# Side-chain replacements in a minibinder for MutT

The target is the 8-oxo-dGTP pyrophosphatase MutT, a NUDIX protein from the Rhizobium/Agrobacterium group: MTQTAMRIEIREDEAGFAHAERSAPLIEQAGAICLRKAGGREKVEVPLIGSLRNGRWGIPKGHVEPGETSRQAAEREAFEEAGIIGTAMERVVGSFVYTKDRTLLRYRVAVHLVHVKKDRRKIKWVPIDVGSQEVGQTSLGQIIYNLI

The starting binder has 63 residues: SNEFIFNPDKNKELTFDPDEVREAVIEFLREMGGDDEVSEEELEELFEAVMRLLLAPFRRAGQ

Structure prediction before any mutation:
């Protein structure tokens, strides 16, 4: 079992990087999953932002600045990257750590949902079932199915 | 209360708690829905979509 199915993490100490990465500095970032509901019975919508190259989907994200919480950074990054004005929810829905290929720096991204109030740019909004399908479906579908 | 760790390769690791994700989705729907009760169907649909978006950076798209 290599997926996050069930309750089990799949981790082996032989992978090596887990131990080395604990000593490297962590740069704190925040990311925004921006959502809006267009009133009444309308579906929740997501913005189409960034490139759709190879079917990848990106969220606004960036450094948590001095004096900021990750919630505040998520709000700011949604505005800076996409022109989205909204309120980030305090609850972190997940965090991910990644290492850039060119450096030994590690980044931890705290992800917040942002409920959108207004957008200043012309942003294409699509129903969330359409937008999430553009992200791809293979192992993601299995992971989500096993969590439900 | 139970965190899941998803590690698709050596350089990437996602940590999430499905209960926290579910609570966030409920909070979003309550704020956006006003007085209406949150339907189970809408909750499950949005939960799945949020999970897809959260896991997206780790997907190998078509390559």
């Amino acid at each position: 079992m290599t997926q996050t199915a069930m309750r089990i993490e799949i981790r082996e100490d032989e992978a090596g990087f887990a131990h080395a990465e604990r000593s490297a500095p962590l740069i704190e970032q925040a990311g925004a999953i921006c959502l809006r509901k267009a009133g009444g019975r309308e579906k929740v919508e997501v913005p189409l932002i960034g490139s759709l190259r190879n079917g990848r989907w990106g969220i606004p994200k960036g450094h948590v600045e001095p004096g900021e919480t990750s919630r505040q950074a998520a709000e700011r990054e949604a505005f800076e990257e996409a022109g989205i004005i909204g309120t980030a929810m305090e609850r972190v829905v997940g965090s991910f750590v990644y290492t850039k290929d060119r450096t030994l720096l590690r980044y931890r991204v705290a992800v917040h949902l942002v409920h959108v109030k207004k957008d200043r740019r012309k942003i294409k909004w699509v129903p969330i079932d359409v937008g999430s399908q553009e992200v791809g479906q293979t192992s993601l579908g299995q992971i989500i199915y096993n969590l439900i | 209360s139970n965190e899941f760790i998803f590690n698709p390769d050596k350089n990437k690791e996602l940590t999430f708690d499905p209960d926290e994700v579910r609570e966030a989705v409920i909070e979003f729907l309550r704020e956006m829905g006003g007085d209406d009760e949150v339907s189970e169907e809408e909750l499950e649909e949005l939960f799945e979509a949020v999970m897809r978006l959260l896991l997206a950076p780790f997907r190998r798209a078509g390559q």

The binder has two strands followed by two helices. Its second strand pairs with the target's strand around S95 and V97, while its helices cover a largely hydrophobic surface that includes target I33, V93, V111, L113 and I144. Charged target residues such as K37 and R91 border the site.

None of these binders has been made or tested; all structures and binding effects are computed. Replacements are always in the binder, and each mutant is built from, and compared with, the best design so far.

## L54A

L54, in the second helix, rests against target V93 and V111. Our model suggests that L54A severely hinders recognition of the target. Alanine only grazes the surrounding residues, and the binder adopts a different pose. Leucine's bulk probably anchors the helix in this hydrophobic patch, so L54 stays.

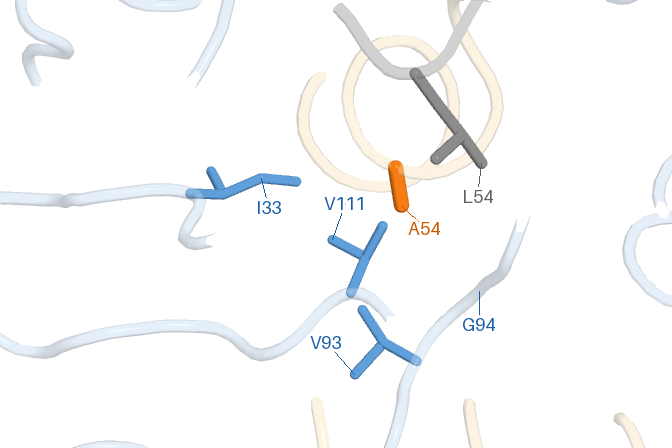
L54A near target I33, V93, G94 and V111, with the old side chain gray, the new one orange and target residues blue. Here and below, any dashes link polar atoms that lie close in one sampled model; the text follows the consensus of the predictions, so the two can differ.

## E23Q+E45D

In the first helix, E23 lies against target R91. In the second, E45 forms a salt bridge with target K43 but sits near the like-charged target D129. The model says E23Q+E45D leaves the interface intact. Q23 still meets R91, while the shorter D45 has no steady contact. Losing an attraction and a repulsion together may even out. Neither replacement is kept.

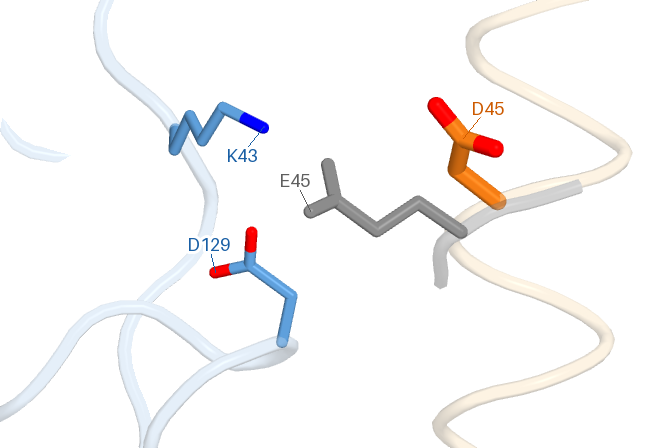
E45D near target K43 and D129.

## N11L

Loop residue N11 touches target T99 and makes a backbone hydrogen bond to it. The predicted grip of the N11L variant neither tightens nor loosens. Leucine brushes target V97 and Y98, and the pose shifts. New packing by binder F6 may offset the lost bond. N11 remains.

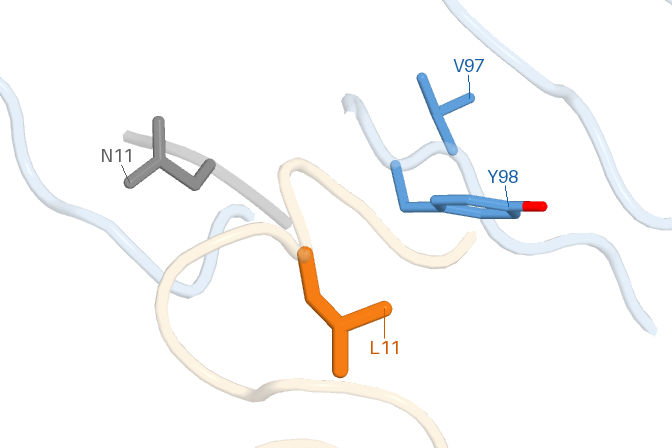
N11L near target V97 and Y98, with the old binder laid onto the new pose.

## F4Y

F4, in the first strand, leans on target L147. If the binder takes on F4Y, its engagement with the target will likely be preserved. Tyrosine makes the same contact, and its hydroxyl seems to add nothing. It is not adopted.

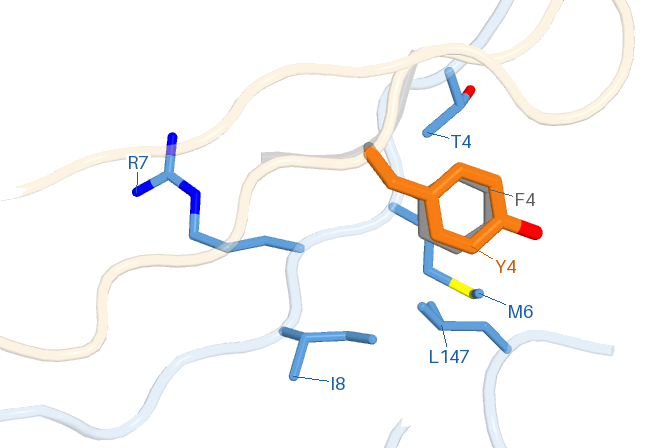
F4Y near target L147, T4 and M6.

## K10P+L55R

Loop residue K10 has no steady contact, whereas L55 in the second helix packs against target I143. Under K10P+L55R, the predicted affinity moves downward. Neither new residue holds a contact, and the shifted binder loses packing on target F96, L113 and L147. Putting a charge against a hydrophobic surface is a plausible cause, though this mutant cannot separate the replacements. Both are dropped.

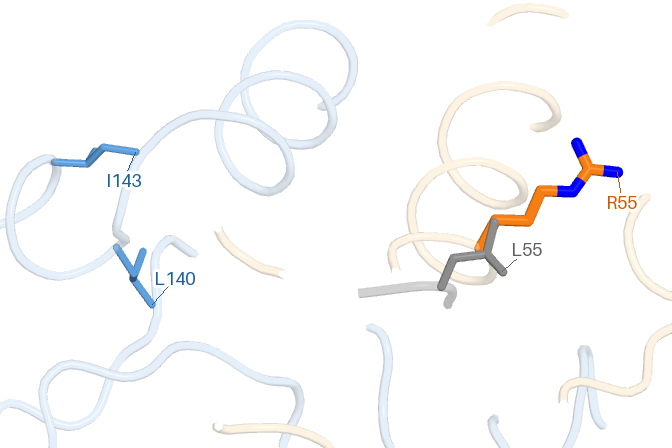
L55R near target L140 and I143.

## N7R+E42F

N7, in a loop, has no steady partner, and E42 in the binder's second helix forms a salt bridge with target K37. With N7R+E42F, the binder is predicted to grip the target better. R7 barely reaches the target, but F42 settles against target V44 and the target's own E42, which also gains hydrogen bonds from binder S39. Nonpolar packing may be worth more here than the salt bridge, although neither replacement is tried alone. This becomes the best design so far.

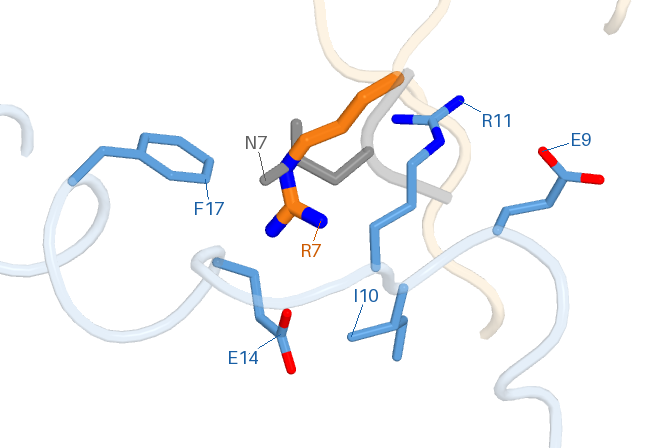
N7R near target E9, R11, E14 and F17.

## F16N+E20S

F16, in the second strand, lightly touches target V93 and G94, and E20 in the first helix forms a salt bridge with target R91. Our model suggests that F16N+E20S hinders recognition. N16 and S20 find hydrogen bonds involving target S95 and R91, respectively, but the pose shifts and the backbone bonds to target V97 and T99 disappear. The disrupted strand pairing may explain the loss. The pair is discarded.

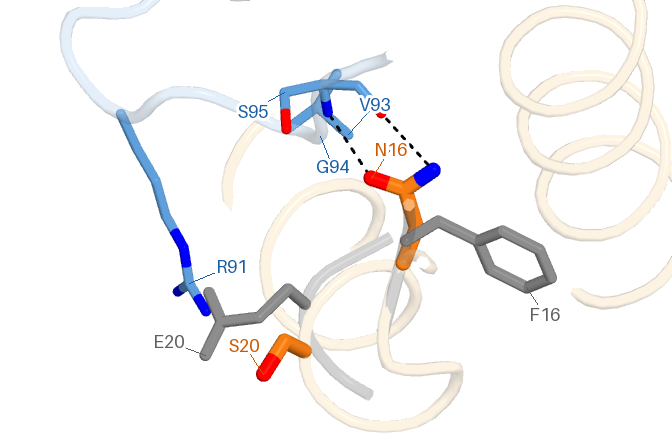
F16N+E20S near target R91, V93, G94 and S95.

## M32I

M32, in the first helix, lies against target K37 and H115. The model says M32I leaves the interface about as strong as before. Isoleucine keeps both partners, suggesting that either nonpolar shape fits. M32 is retained.

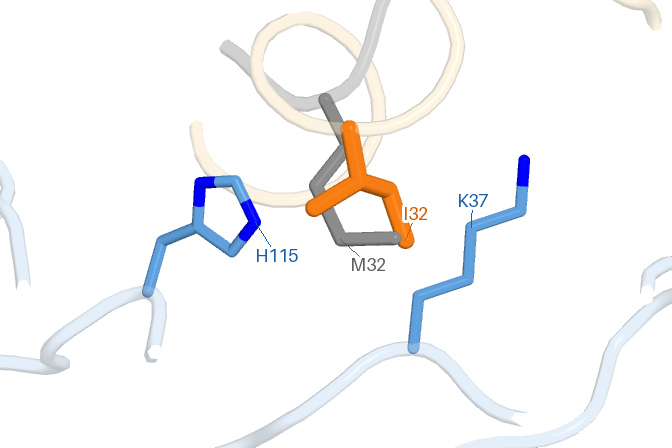
M32I near target K37 and H115.

## I5R

I5, in the first strand, just grazes target M6 and E9. The modelled grip of the I5R variant is essentially unchanged. Arginine finds no steady partner, and some packing on target I144 and L147 fades without evident cost. The position appears peripheral, and I5 stays.

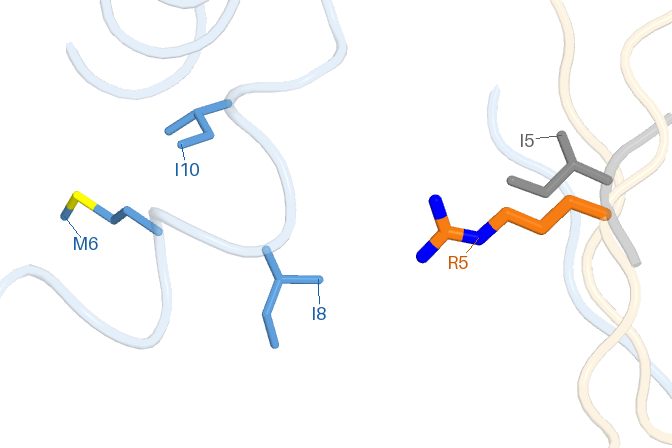
I5R near target M6, I8 and I10.

## F42L+L53I

In the second helix, F42 contacts target E42 and V44, and L53 contacts target I33, I128 and S132. With F42L+L53I, engagement will likely be preserved. The pose shifts, L42 touches its partners only lightly, I53 loses I128, and binder S39 loses its hydrogen bonds. The contacts do not explain this tolerance, though both positions remain hydrophobic. Neither replacement is carried forward.

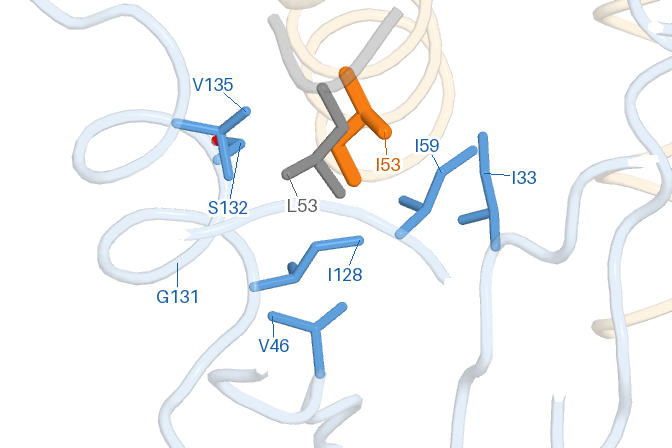
L53I near target I33, I128 and S132.

## N11G+R52A

N11 makes its backbone bond to target T99, and R52 in the second helix lies against target S132 and L140. Under N11G+R52A, the computed affinity moves upward. G11 skims target V97, Y98 and T99, while A52 keeps only S132. The pose shifts, bringing binder F4 and F16 onto target I144. A more flexible loop or less bulk on the helix may let the binder settle, but the credit cannot be divided. Both join the best design so far.

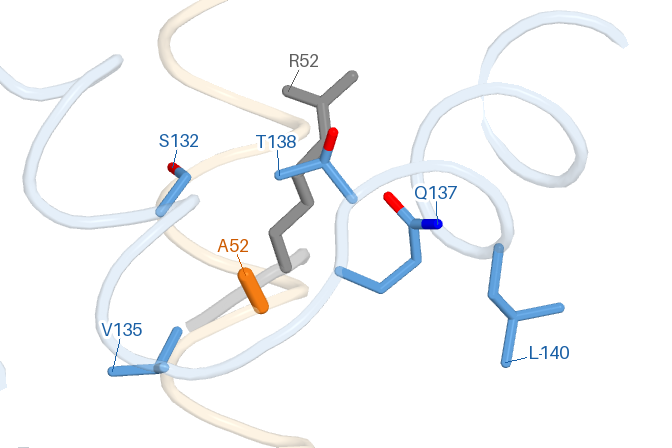
R52A near target S132, V135 and L140.

## F28A+S39D

F28, in the first helix, covers target L35, V44, M89 and H115, and loop residue S39 hydrogen bonds to target E42. With F28A+S39D, the binder is expected to grip the target worse. A28 makes only glancing contacts, and D39 places a negative charge beside target E42. That repulsion could be responsible, perhaps compounded by the lost packing. Both replacements are dropped.

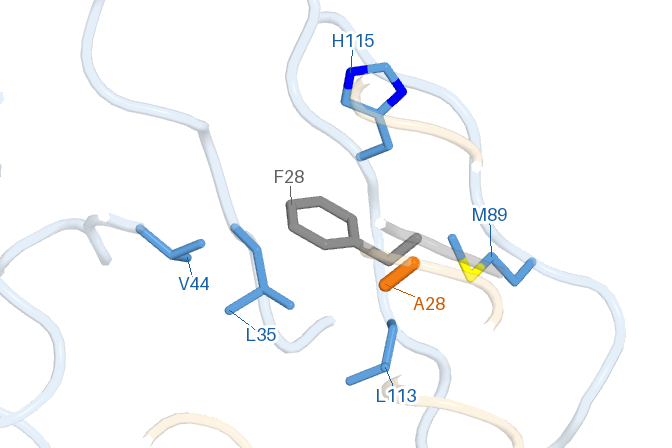
F28A near target L35, V44, M89 and H115.

## P57A

P57, late in the second helix, rests on target F96. Our model suggests that P57A enhances recognition. Alanine keeps F96 and adds target I59, and in the shifted pose binder E31 forms a salt bridge with target K117. Proline cannot donate a backbone hydrogen bond, so alanine probably allows a more regular helix that seats better. This is now the best design so far.

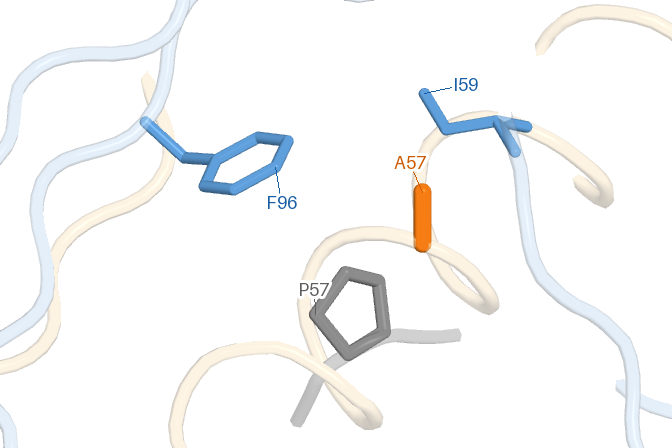
P57A near target I59 and F96.

## E48R+R60E

Both positions lie in the second helix. E48 barely reaches target Y145, while R60 hydrogen bonds to the backbone of target R56 and W57, despite sharing R56's charge. The model says E48R+R60E leaves the interface intact. R48 meets target I148, and E60 trades the hydrogen bonds for a salt bridge with R56, apparently an even exchange. The pair is not kept.

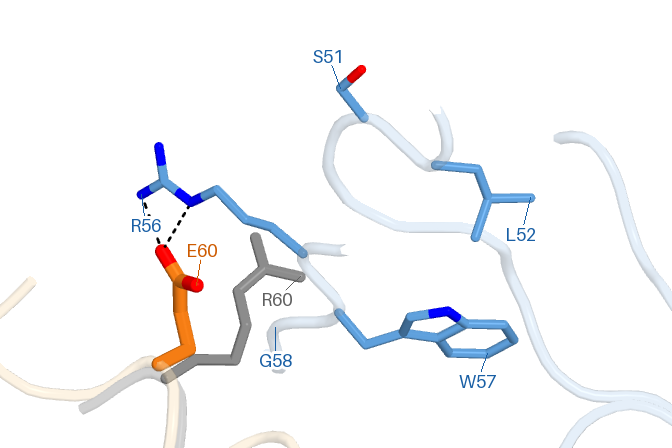
R60E near target R56 and W57.

## E13V

E13, in the second strand, pairs with the backbone of target V97. The predicted grip of the E13V variant neither tightens nor loosens. Valine keeps the bond and adds side-chain contact with V97, suggesting that the backbone does most of the work here. E13 remains.

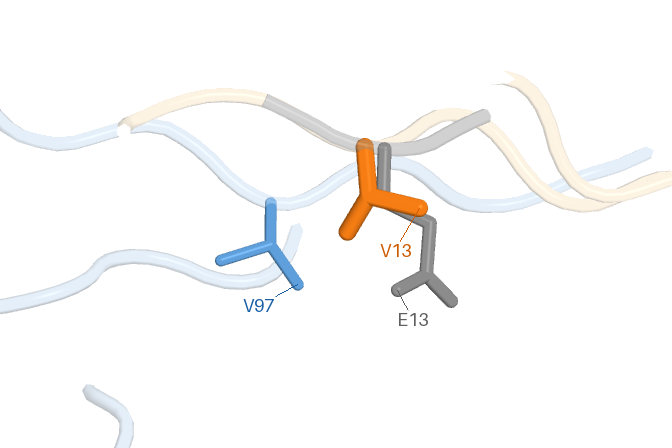
E13V beside target V97.

## M32I in the current background

M32 now touches target V44 as well as K37 and H115. If the binder takes on M32I, engagement will likely be preserved. Isoleucine gives up V44, and binder E31 loses its salt bridge to target K117, so neither contact seems essential. Methionine stays.

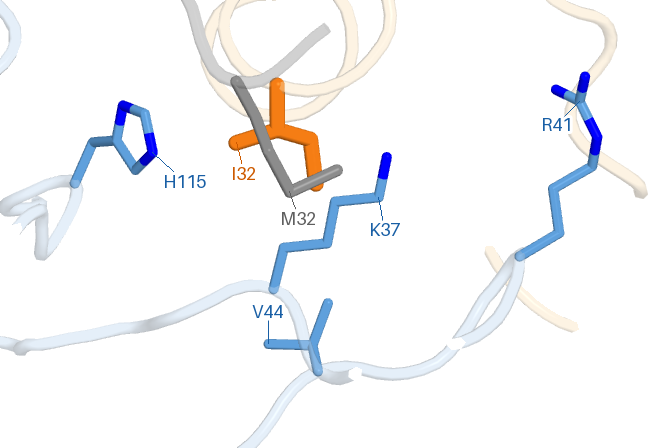
M32I near target K37, V44 and H115.

## K10P

K10 now lies against target F17 and E21. Under K10P, the predicted affinity does not move appreciably. Proline has no steady contact, so lysine's contribution appears small. This points to L55R as the cause of the earlier K10P+L55R loss, although the background has since changed. K10 is retained.

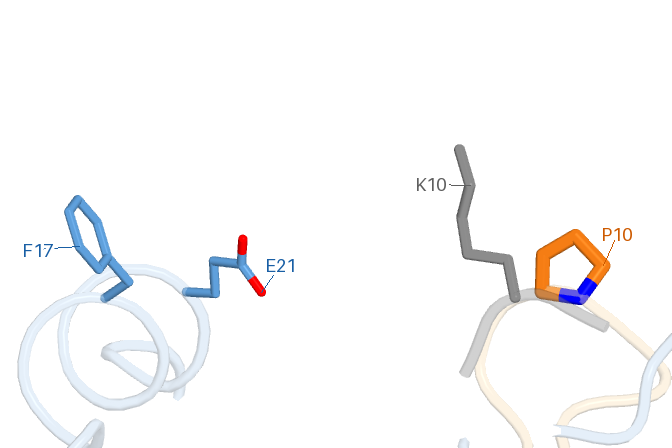
K10P near target F17 and E21.

## M51F

M51, in the second helix, packs against target I144. With M51F, the binder is predicted to grip about the same. The ring meets the same residue, so its extra bulk apparently finds little more to cover. It is not adopted.

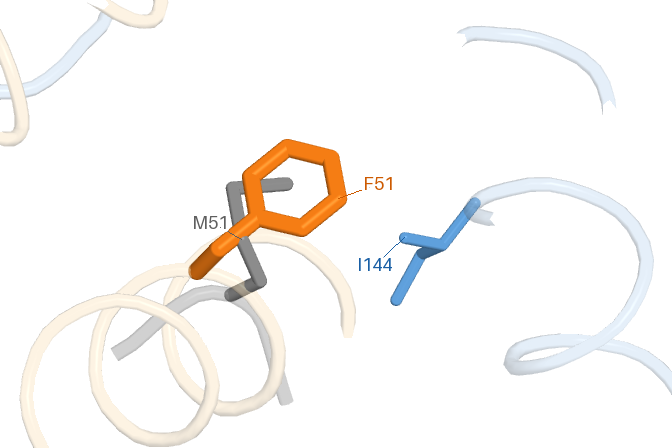
M51F beside target I144.

## F28A+R60E

F28 still covers target L35, V44, M89 and H115, and R60 still bonds to the backbone of target R56 and W57. Our model suggests that F28A+R60E does not affect recognition. A28 keeps only M89, and E60 rests against R56 and W57. New backbone bonds from binder E3 to target M6 and I8 may compensate. Since F28A is tolerated here, S39D is the likelier cause of the earlier F28A+S39D loss, though neither is isolated. This pair is not kept.

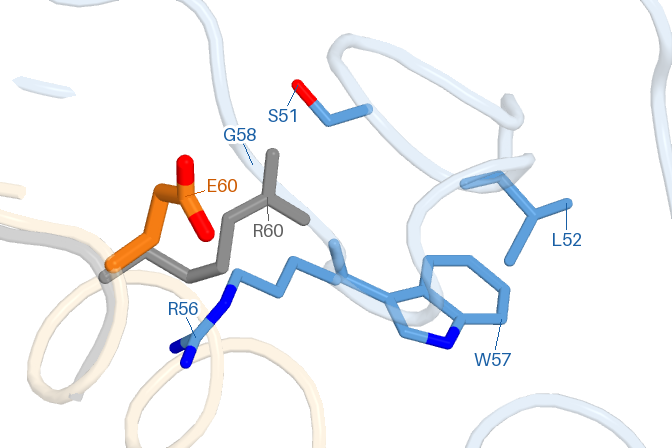
R60E near target R56, W57 and G58.

## The final design

The best design overall carries N7R+N11G+E42F+R52A+P57A and is predicted to bind far better than the starting binder, with a confidently modelled interface.

Its sequence is: SNEFIFRPDKGKELTFDPDEVREAVIEFLREMGGDDEVSEEFLEELFEAVMALLLAAFRRAGQ

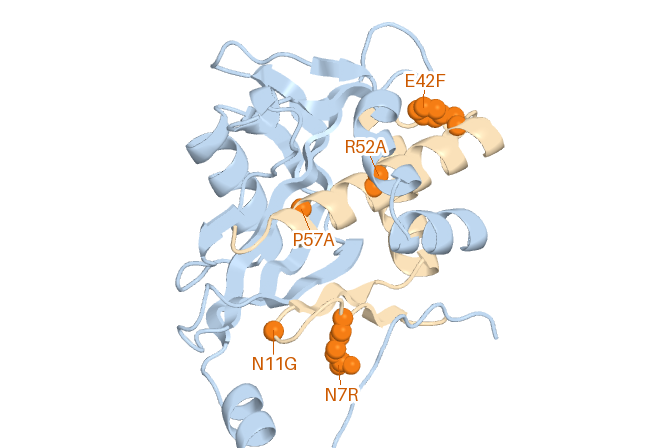
The final complex, with the target pale blue, the binder pale orange and side chains that differ from the start shown as orange spheres.

## What this target wants

The predictions favor a hydrophobic second helix laid across the target's strands. The clearest need is a bulky nonpolar side chain at binder position 54, near target V93 and V111. Leucine also appears suited to position 55, and alanine beats proline at 57, beside target I59 and F96. Nonpolar residues at 32, 42, 51 and 53 fit with some freedom of shape.

The models also favor backbone pairing of binder residues 11, 13 and 15 with target T99, V97 and S95, supported by F16 and by E20 facing target R91. Small residues at 11 and 52 help when introduced together, as does N7R combined with E42F.

Above all, avoid shrinking L54 to alanine. Paired replacements also argue, less firmly, against arginine at 55, a negative charge at 39 beside target E42, and exchanging F16 and E20 together for small polar residues.